Engineer: The target is a response regulator from Pseudomonadota, possibly just one domain of it: MNATSSPRQDRIVVVDDDARIRDLLRRYLTQEGFDVLLAEDAKALARLQTRETIDLIVLDLMLPGKDGLSICR

The starting binder is a nanobody, numbered sequentially rather than by an antibody scheme: QVQLVESGGGLVRTGGSLRLSCAASGSISRINIWKWYRQAPGLQREWIATIASGDIAAYASSVEGRFTGSRENEETVYLYLNNLEPEDTAVYYCEVLDILKQRSYWGQGTQVTVSS

Here is the predicted structure of the unmutated complex.
């Protein structure tokens, strides 16, 4: 019996259409202790939301179409 | 309610330098991402920098090597503008993305004018 009870990191999805920005945010948020997933647009985000437990979403306002926003639960 | 206030703009000659600052006037979470944009007359807003920490930043190619961002603390960021050219004339805006609150905030902008 030992360290199997390590706390789960909060999981963040970073949504940005620029690969440099996705990598930047991944590096920063990983340093801050998050488990980071990446999505290049809203469609990719929606797919992740249906199959992953996601605690936080970071939306870049440069995405077309929507004012950055709300997370669908 | 959080307000961002940009400052440090002004009139400067070609080749000159300025330091812009952006300060939040309310509570934002320690984990945050700062971005700088600019908008020249008649043009669309252009992203120019994203700053997560001093070592983790990205810049648009139009300003890379000339502009450098630095994060003073969780509530203040600077943008150092060097070797300014007339084409850098614009209103400069900052944005902060508060990761934990899932909110972004914008400033009202500061004018930079570069004369020959």
């Amino acid at each position: 019996m030992n360290a199997t009870s390590s706390p789960r990191q909060d999981r963040i999805v970073v949504v940005d259409d620029d690969a440099r920005i996705r990598d930047l945010l991944r590096r920063y948020l990983t340093q801050e202790g998050f488990d980071v997933l990446l999505a290049e647009d809203a469609k990719a985000l929606a797919r992740l939301q249906t199959r992953e437990t996601i605690d936080l979403i970071v939306l870049d306002l440069m995405l077309p179409g929507k004012d950055g926003l709300s997370i669908c639960r | 309610q959080v307000q961002l206030v940009e400052s440090g703009g002004g009139l400067v000659r070609t080749g000159g330098s300025l330091r812009l600052s952006c300060a939040a006037s309310g509570s934002i979470s320690r984990i945050n991402i700062w971005k700088w944009y600019r908008q020249a007359p008649g043009l669309q807003r252009e992203w120019i920098a994203t700053i997560a920490s001093g070592d983790i930043a990205a810049y648009a190619s139009s300003v890379e090597g000339r502009f450098t961002g630095s994060r003073e603390n969780e509530e203040t960021v600077y943008l150092y503008l060097n070797n300014l050219e007339p084409e850098d004339t614009a209103v400069y805006y900052c944005e902060v993305l508060d990761i934990l609150k899932q909110r972004s905030y914008w400033g009202q902008g500061t004018q930079v004018t570069v004369s020959s």

What does the site look like?

Analyst: It is largely hydrophobic, with charged and polar residues mixed in. Target helices supply I21, L24, L25, Y28 and L29, along with R20, R27, Q31 and E32. Strands contribute I12 and L56 to V58, and loops add D10 and F34. Every structure and outcome here comes from a computational prediction, not an assay.

Engineer: The first step is L100M in the binder's CDR3, where leucine only grazes target F34 and L56. What happens?

Analyst: It is predicted to be neutral. Methionine rests against F34, but exchanging one greasy side chain for another seems to add little. The parent sequence stays as it is.

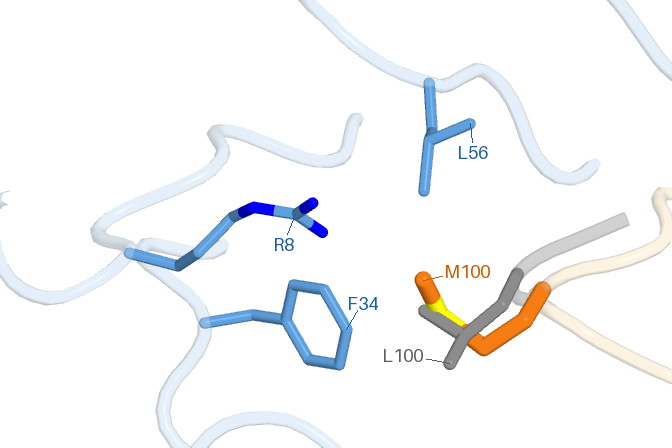
L100M near target R8, F34 and L56, with the old side chain gray, the new one orange and target residues blue. Here and below, any dashes link polar atoms that lie close in one sampled model; a bond that most other predictions lack is treated as absent in the text.

Engineer: Q102, also in CDR3, lies against target L56 and I71. How does Q102Y fare?

Analyst: It performs on a par with the parent sequence and is not kept. Tyrosine holds those contacts and adds target L69, so a wider footprint does not guarantee a gain.

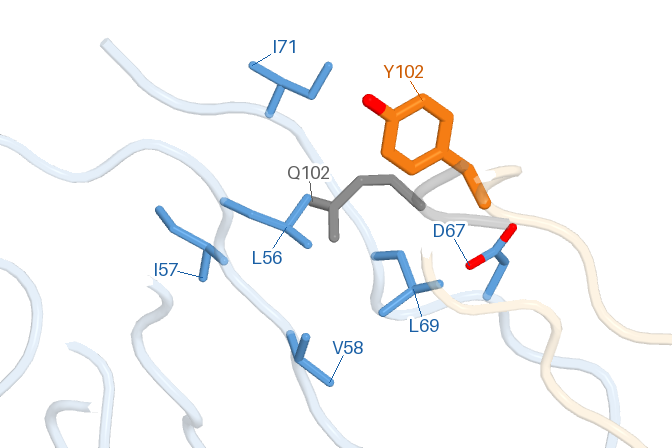
Q102Y with target L56, L69 and I71.

Engineer: What about I31K in CDR1? The isoleucine contacts target Y28, E32 and F34.

Analyst: The prediction is neutral, so I31 stays. Lysine forms a salt bridge with E32, hydrogen-bonds to its backbone and still touches F34, but gives up Y28. The polar gains may simply offset the lost packing.

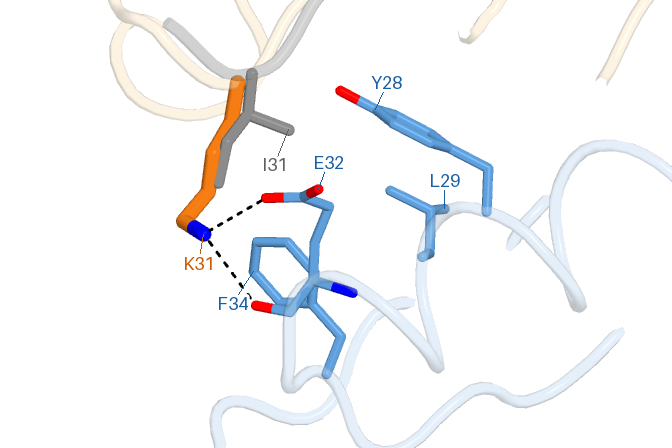
I31K beside target Y28, E32 and F34.

Engineer: Binder I99 in CDR3 sits against target L29. Does I99L matter?

Analyst: It comes out level in silico and is dropped. Leucine meets target L69 instead, while binder I31 loses Y28 and binder W47 loses I21. A similar aliphatic side chain appears tolerable here.

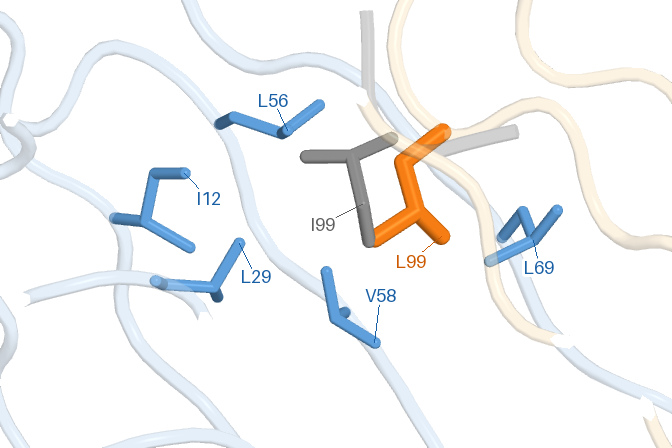
I99L with target L29, V58 and L69.

Engineer: In CDR2, I56 touches L24, R27 and Y28 on a target helix. What does I56M do?

Analyst: It outperforms in silico and becomes the parent sequence. Methionine keeps R27 and Y28 and reaches Q31, although both it and binder T50 lose L24. Its longer, unbranched chain may follow the helix surface more easily.

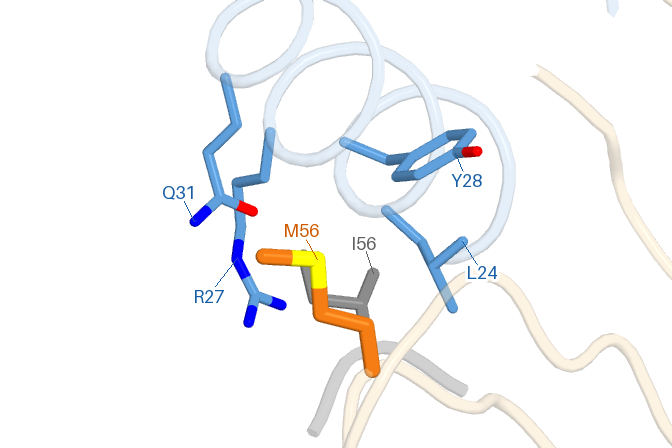
I56M alongside target L24, R27, Y28 and Q31.

Engineer: Next is L97Y in CDR3, where leucine contacts target L69.

Analyst: That is predicted to be neutral and is not carried forward. Tyrosine finds no lasting partner on the target, which suggests the leucine's contact contributes little.

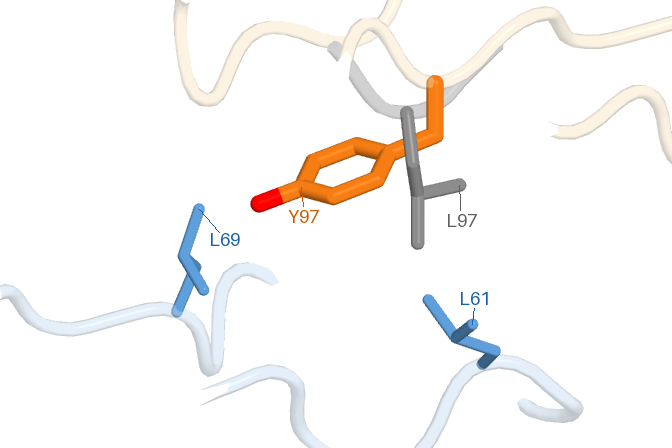
L97Y near target L61 and L69.

Engineer: And L100W, replacing the leucine that brushes target F34 and L56?

Analyst: It neither outperforms nor underperforms, so L100 remains. Tryptophan covers target D10, F34 and L56, but as with methionine, more hydrophobic surface here brings no evident benefit.

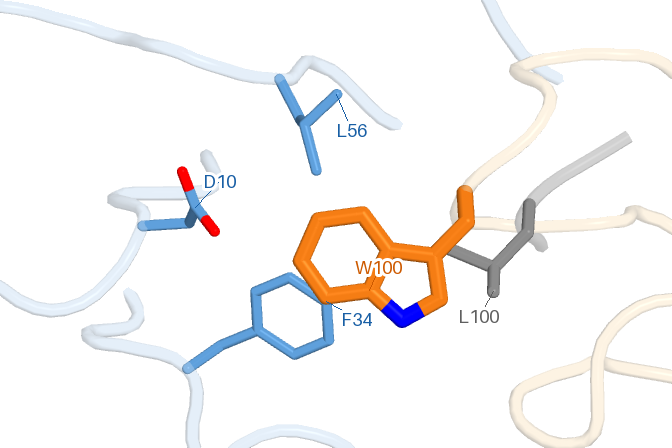
L100W with target D10, F34 and L56.

Engineer: Binder S104 in CDR3 has no persistent target contact. How does S104Y compare?

Analyst: The predicted effect is neutral, and serine stays. Tyrosine hydrogen-bonds to the backbone of target L59 and leans on L61. Binder Y37, L97 and I99 also pick up contacts, so the new interactions alone don't explain the flat result.

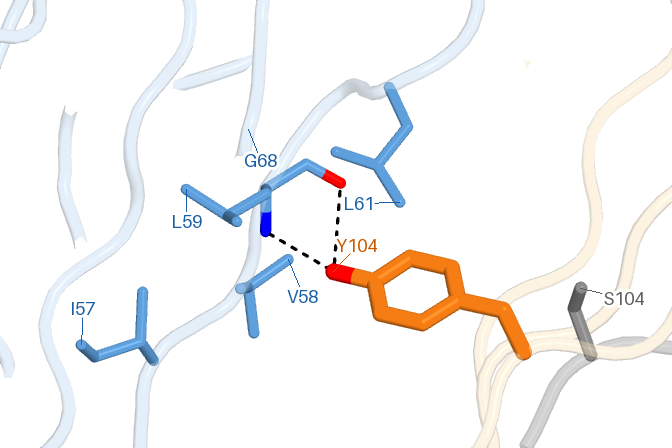
S104Y near target L59 and L61.

Engineer: In this parent sequence, I99 lightly touches target I12, L29, V58 and L69. What comes of I99Y?

Analyst: It underperforms in silico and is discarded. Tyrosine presses against L29, V58 and L69, while binder I31 loses Y28. With leucine tolerated, the likely trouble is that a bulky ring with a polar tip fits this aliphatic patch poorly.

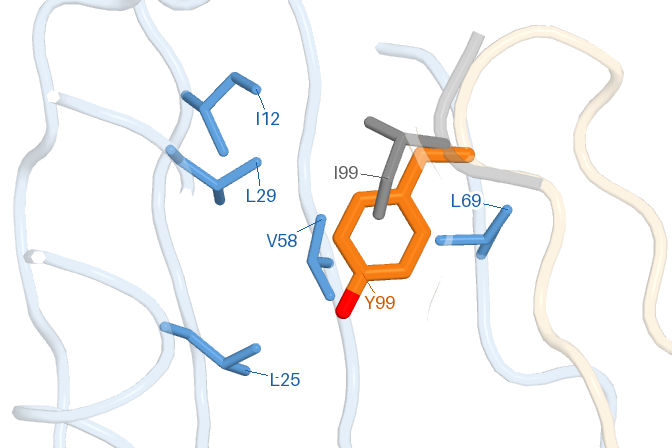
I99Y among target I12, L29, V58 and L69.

Engineer: Then comes S104F, at the serine with no regular partner.

Analyst: This edit is predicted to be deleterious, so it is left out. Phenylalanine contacts only target G65, and binder S53 loses Y28. Perhaps a ring carries a cost here that tyrosine offsets with its hydrogen bond.

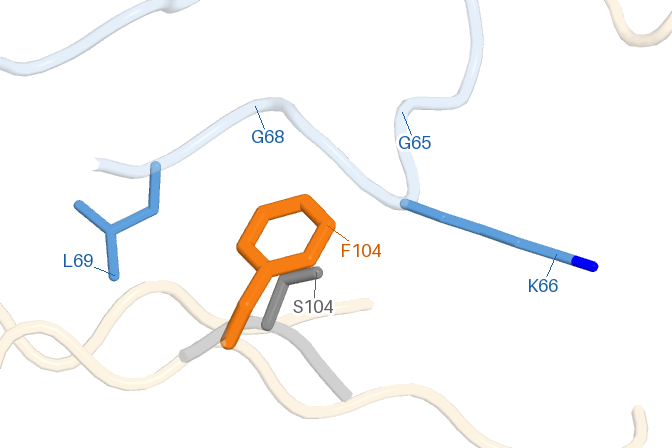
S104F near target G65, K66 and L69.

Engineer: What about L100R? The leucine still just skims target F34 and L56.

Analyst: It is predicted to be beneficial and joins I56M in the parent sequence. Arginine forms a salt bridge with target D10 and lies against F34, though binder S53 loses Y28. Methionine and tryptophan also reach F34 without a gain, so the charge pairing is the probable difference.

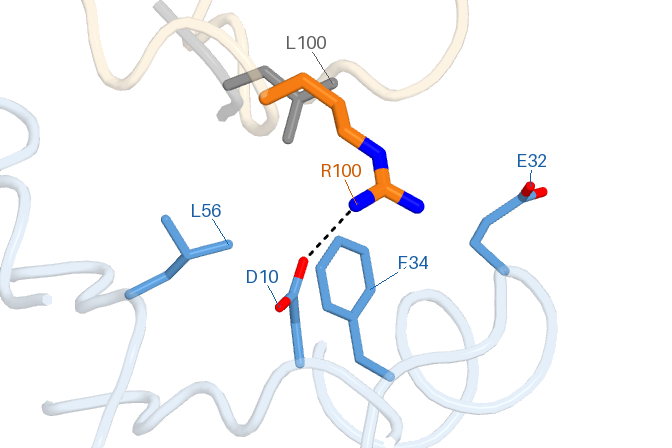
L100R with target D10, F34 and L56.

Engineer: Next door, I99 now contacts target L29 and F34. How does I99R do?

Analyst: It underperforms by a wide margin and is rejected. No reliable binding arrangement is predicted, so there are no new contacts to describe. Presumably a long, charged side chain is very costly among these nonpolar residues, even though it helps one position away.

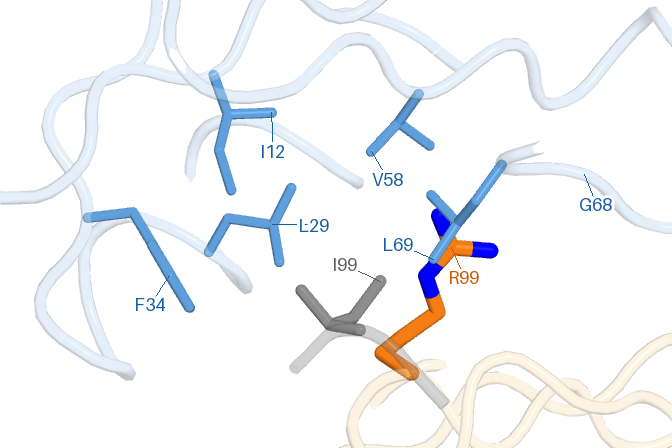
I99R with target I12, L29, F34 and V58.

Engineer: L97N replaces the leucine that rests on target L69. What is the result?

Analyst: No real change in silico, and it is not adopted. Asparagine makes no stable target contact, binder S53 regains Y28, and binder Q102 loses I71. Again the leucine looks dispensable.

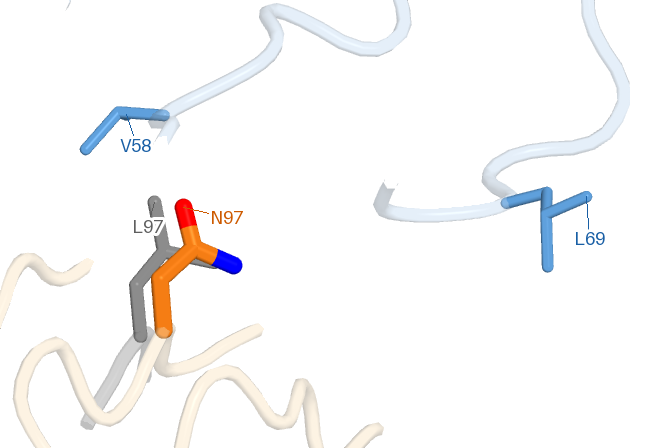
L97N near target V58 and L69.

Engineer: Binder Q102 now touches target L56, L69 and I71 and hydrogen-bonds to the backbone of I57. What about Q102G?

Analyst: It is predicted to be neutral, so glutamine stays. Glycine makes only glancing contacts, but binder E95 and L97 engage target S70, and R100 gains a backbone hydrogen bond to target R73. Those may compensate. With tyrosine also neutral, this position looks permissive.

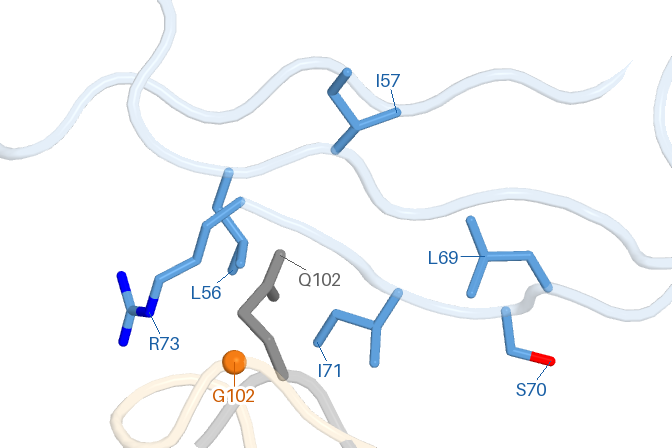
Q102G with target L56, I57, S70, I71 and R73.

Engineer: In CDR1, K35 forms a salt bridge with target D60. Does K35R change anything?

Analyst: It matches the parent sequence in silico and is not retained. Arginine hydrogen-bonds to the backbone of target L59 instead, and binder S53 picks up Y28. That particular salt bridge seems replaceable.

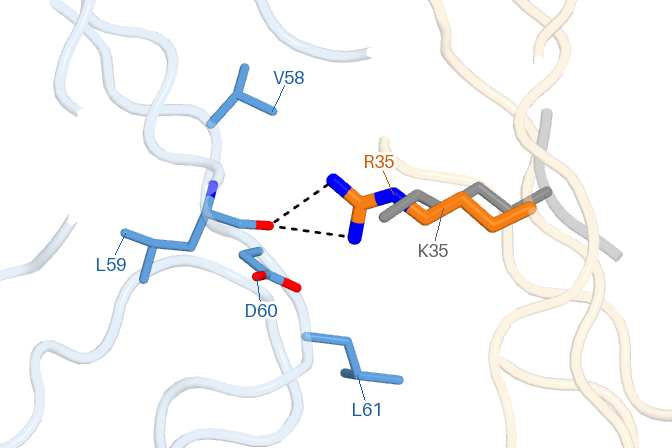
K35R near target L59 and D60.

Engineer: Now L97F, again at the leucine contacting target L69.

Analyst: This one outperforms in silico and enters the parent sequence. Phenylalanine settles on target V58, and the binder shifts: its I33 reaches V58, S53 reaches Y28 and I99 reaches I12, while Q102 loses I71. Tyrosine and asparagine find no steady contact, so a fully nonpolar ring may suit this strand best. The gain could also come from the repositioning as a whole.

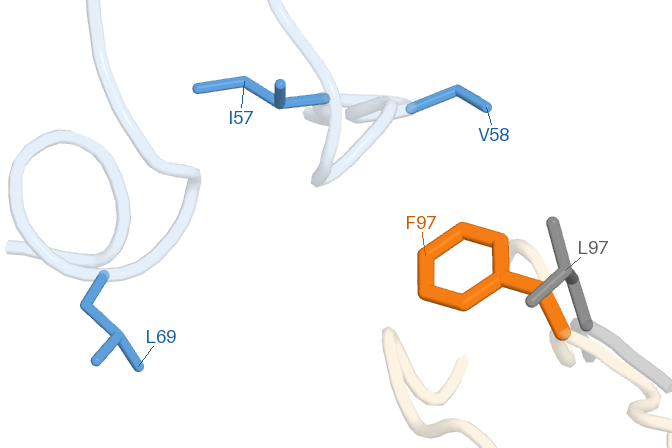
L97F with target I57, V58 and L69.

Engineer: And I31V, where the binder's isoleucine touches target Y28, E32 and F34?

Analyst: The edit is predicted to be neutral and is not kept. Valine preserves the same partners, though binder I33 loses Y28. Isoleucine's extra carbon appears unnecessary.

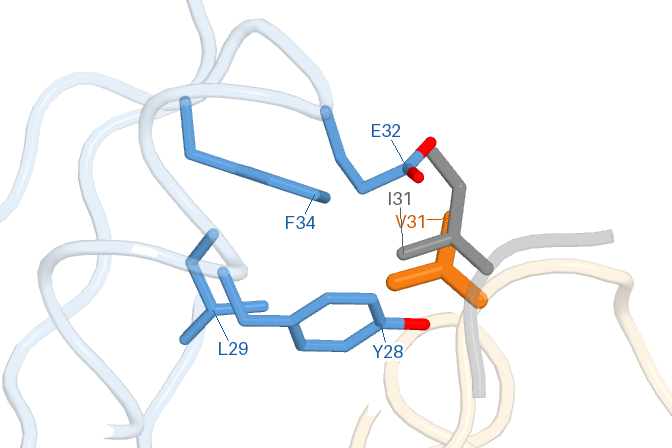
I31V beside target Y28, E32 and F34.

Engineer: Which design comes out best overall?

Analyst: The one carrying I56M/L97F/L100R. It far outperforms the starting design in silico, although its predicted interface is only moderately confident. Its sequence is: QVQLVESGGGLVRTGGSLRLSCAASGSISRINIWKWYRQAPGLQREWIATIASGDMAAYASSVEGRFTGSRENEETVYLYLNNLEPEDTAVYYCEVFDIRKQRSYWGQGTQVTVSS

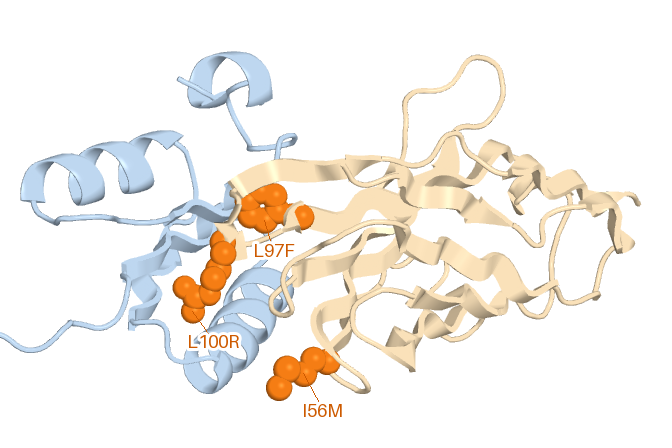
The final complex, with the target pale blue, the binder pale orange and side chains that differ from the start as orange spheres.

Engineer: So what does this target want from a binder?

Analyst: The predictions favor hydrophobic packing supported by well-placed charges. Target Y28 is a hub, contacted by binder I31, I33, A52, S53 and M56, with hydrogen bonds from the N32 backbone and framework R71. Flexible methionine is favored over isoleucine at binder position 56, against target R27 and Y28.

In CDR3, the predictions favor phenylalanine at 97 against target V58, a compact aliphatic residue at 99 against I12, L29 and F34, and arginine at 100 to pair with D10. Binder R30 pairs with target E32, and W47 and Y59 meet target I21 and R20, but no edit tests their importance. Binder positions 31, 35 and 102 tolerate the substitutions tried.

The edits to avoid are tyrosine and especially arginine at binder position 99, and phenylalanine at 104. Extra contacts alone often leave the prediction unchanged, so the chemistry has to match the patch it meets.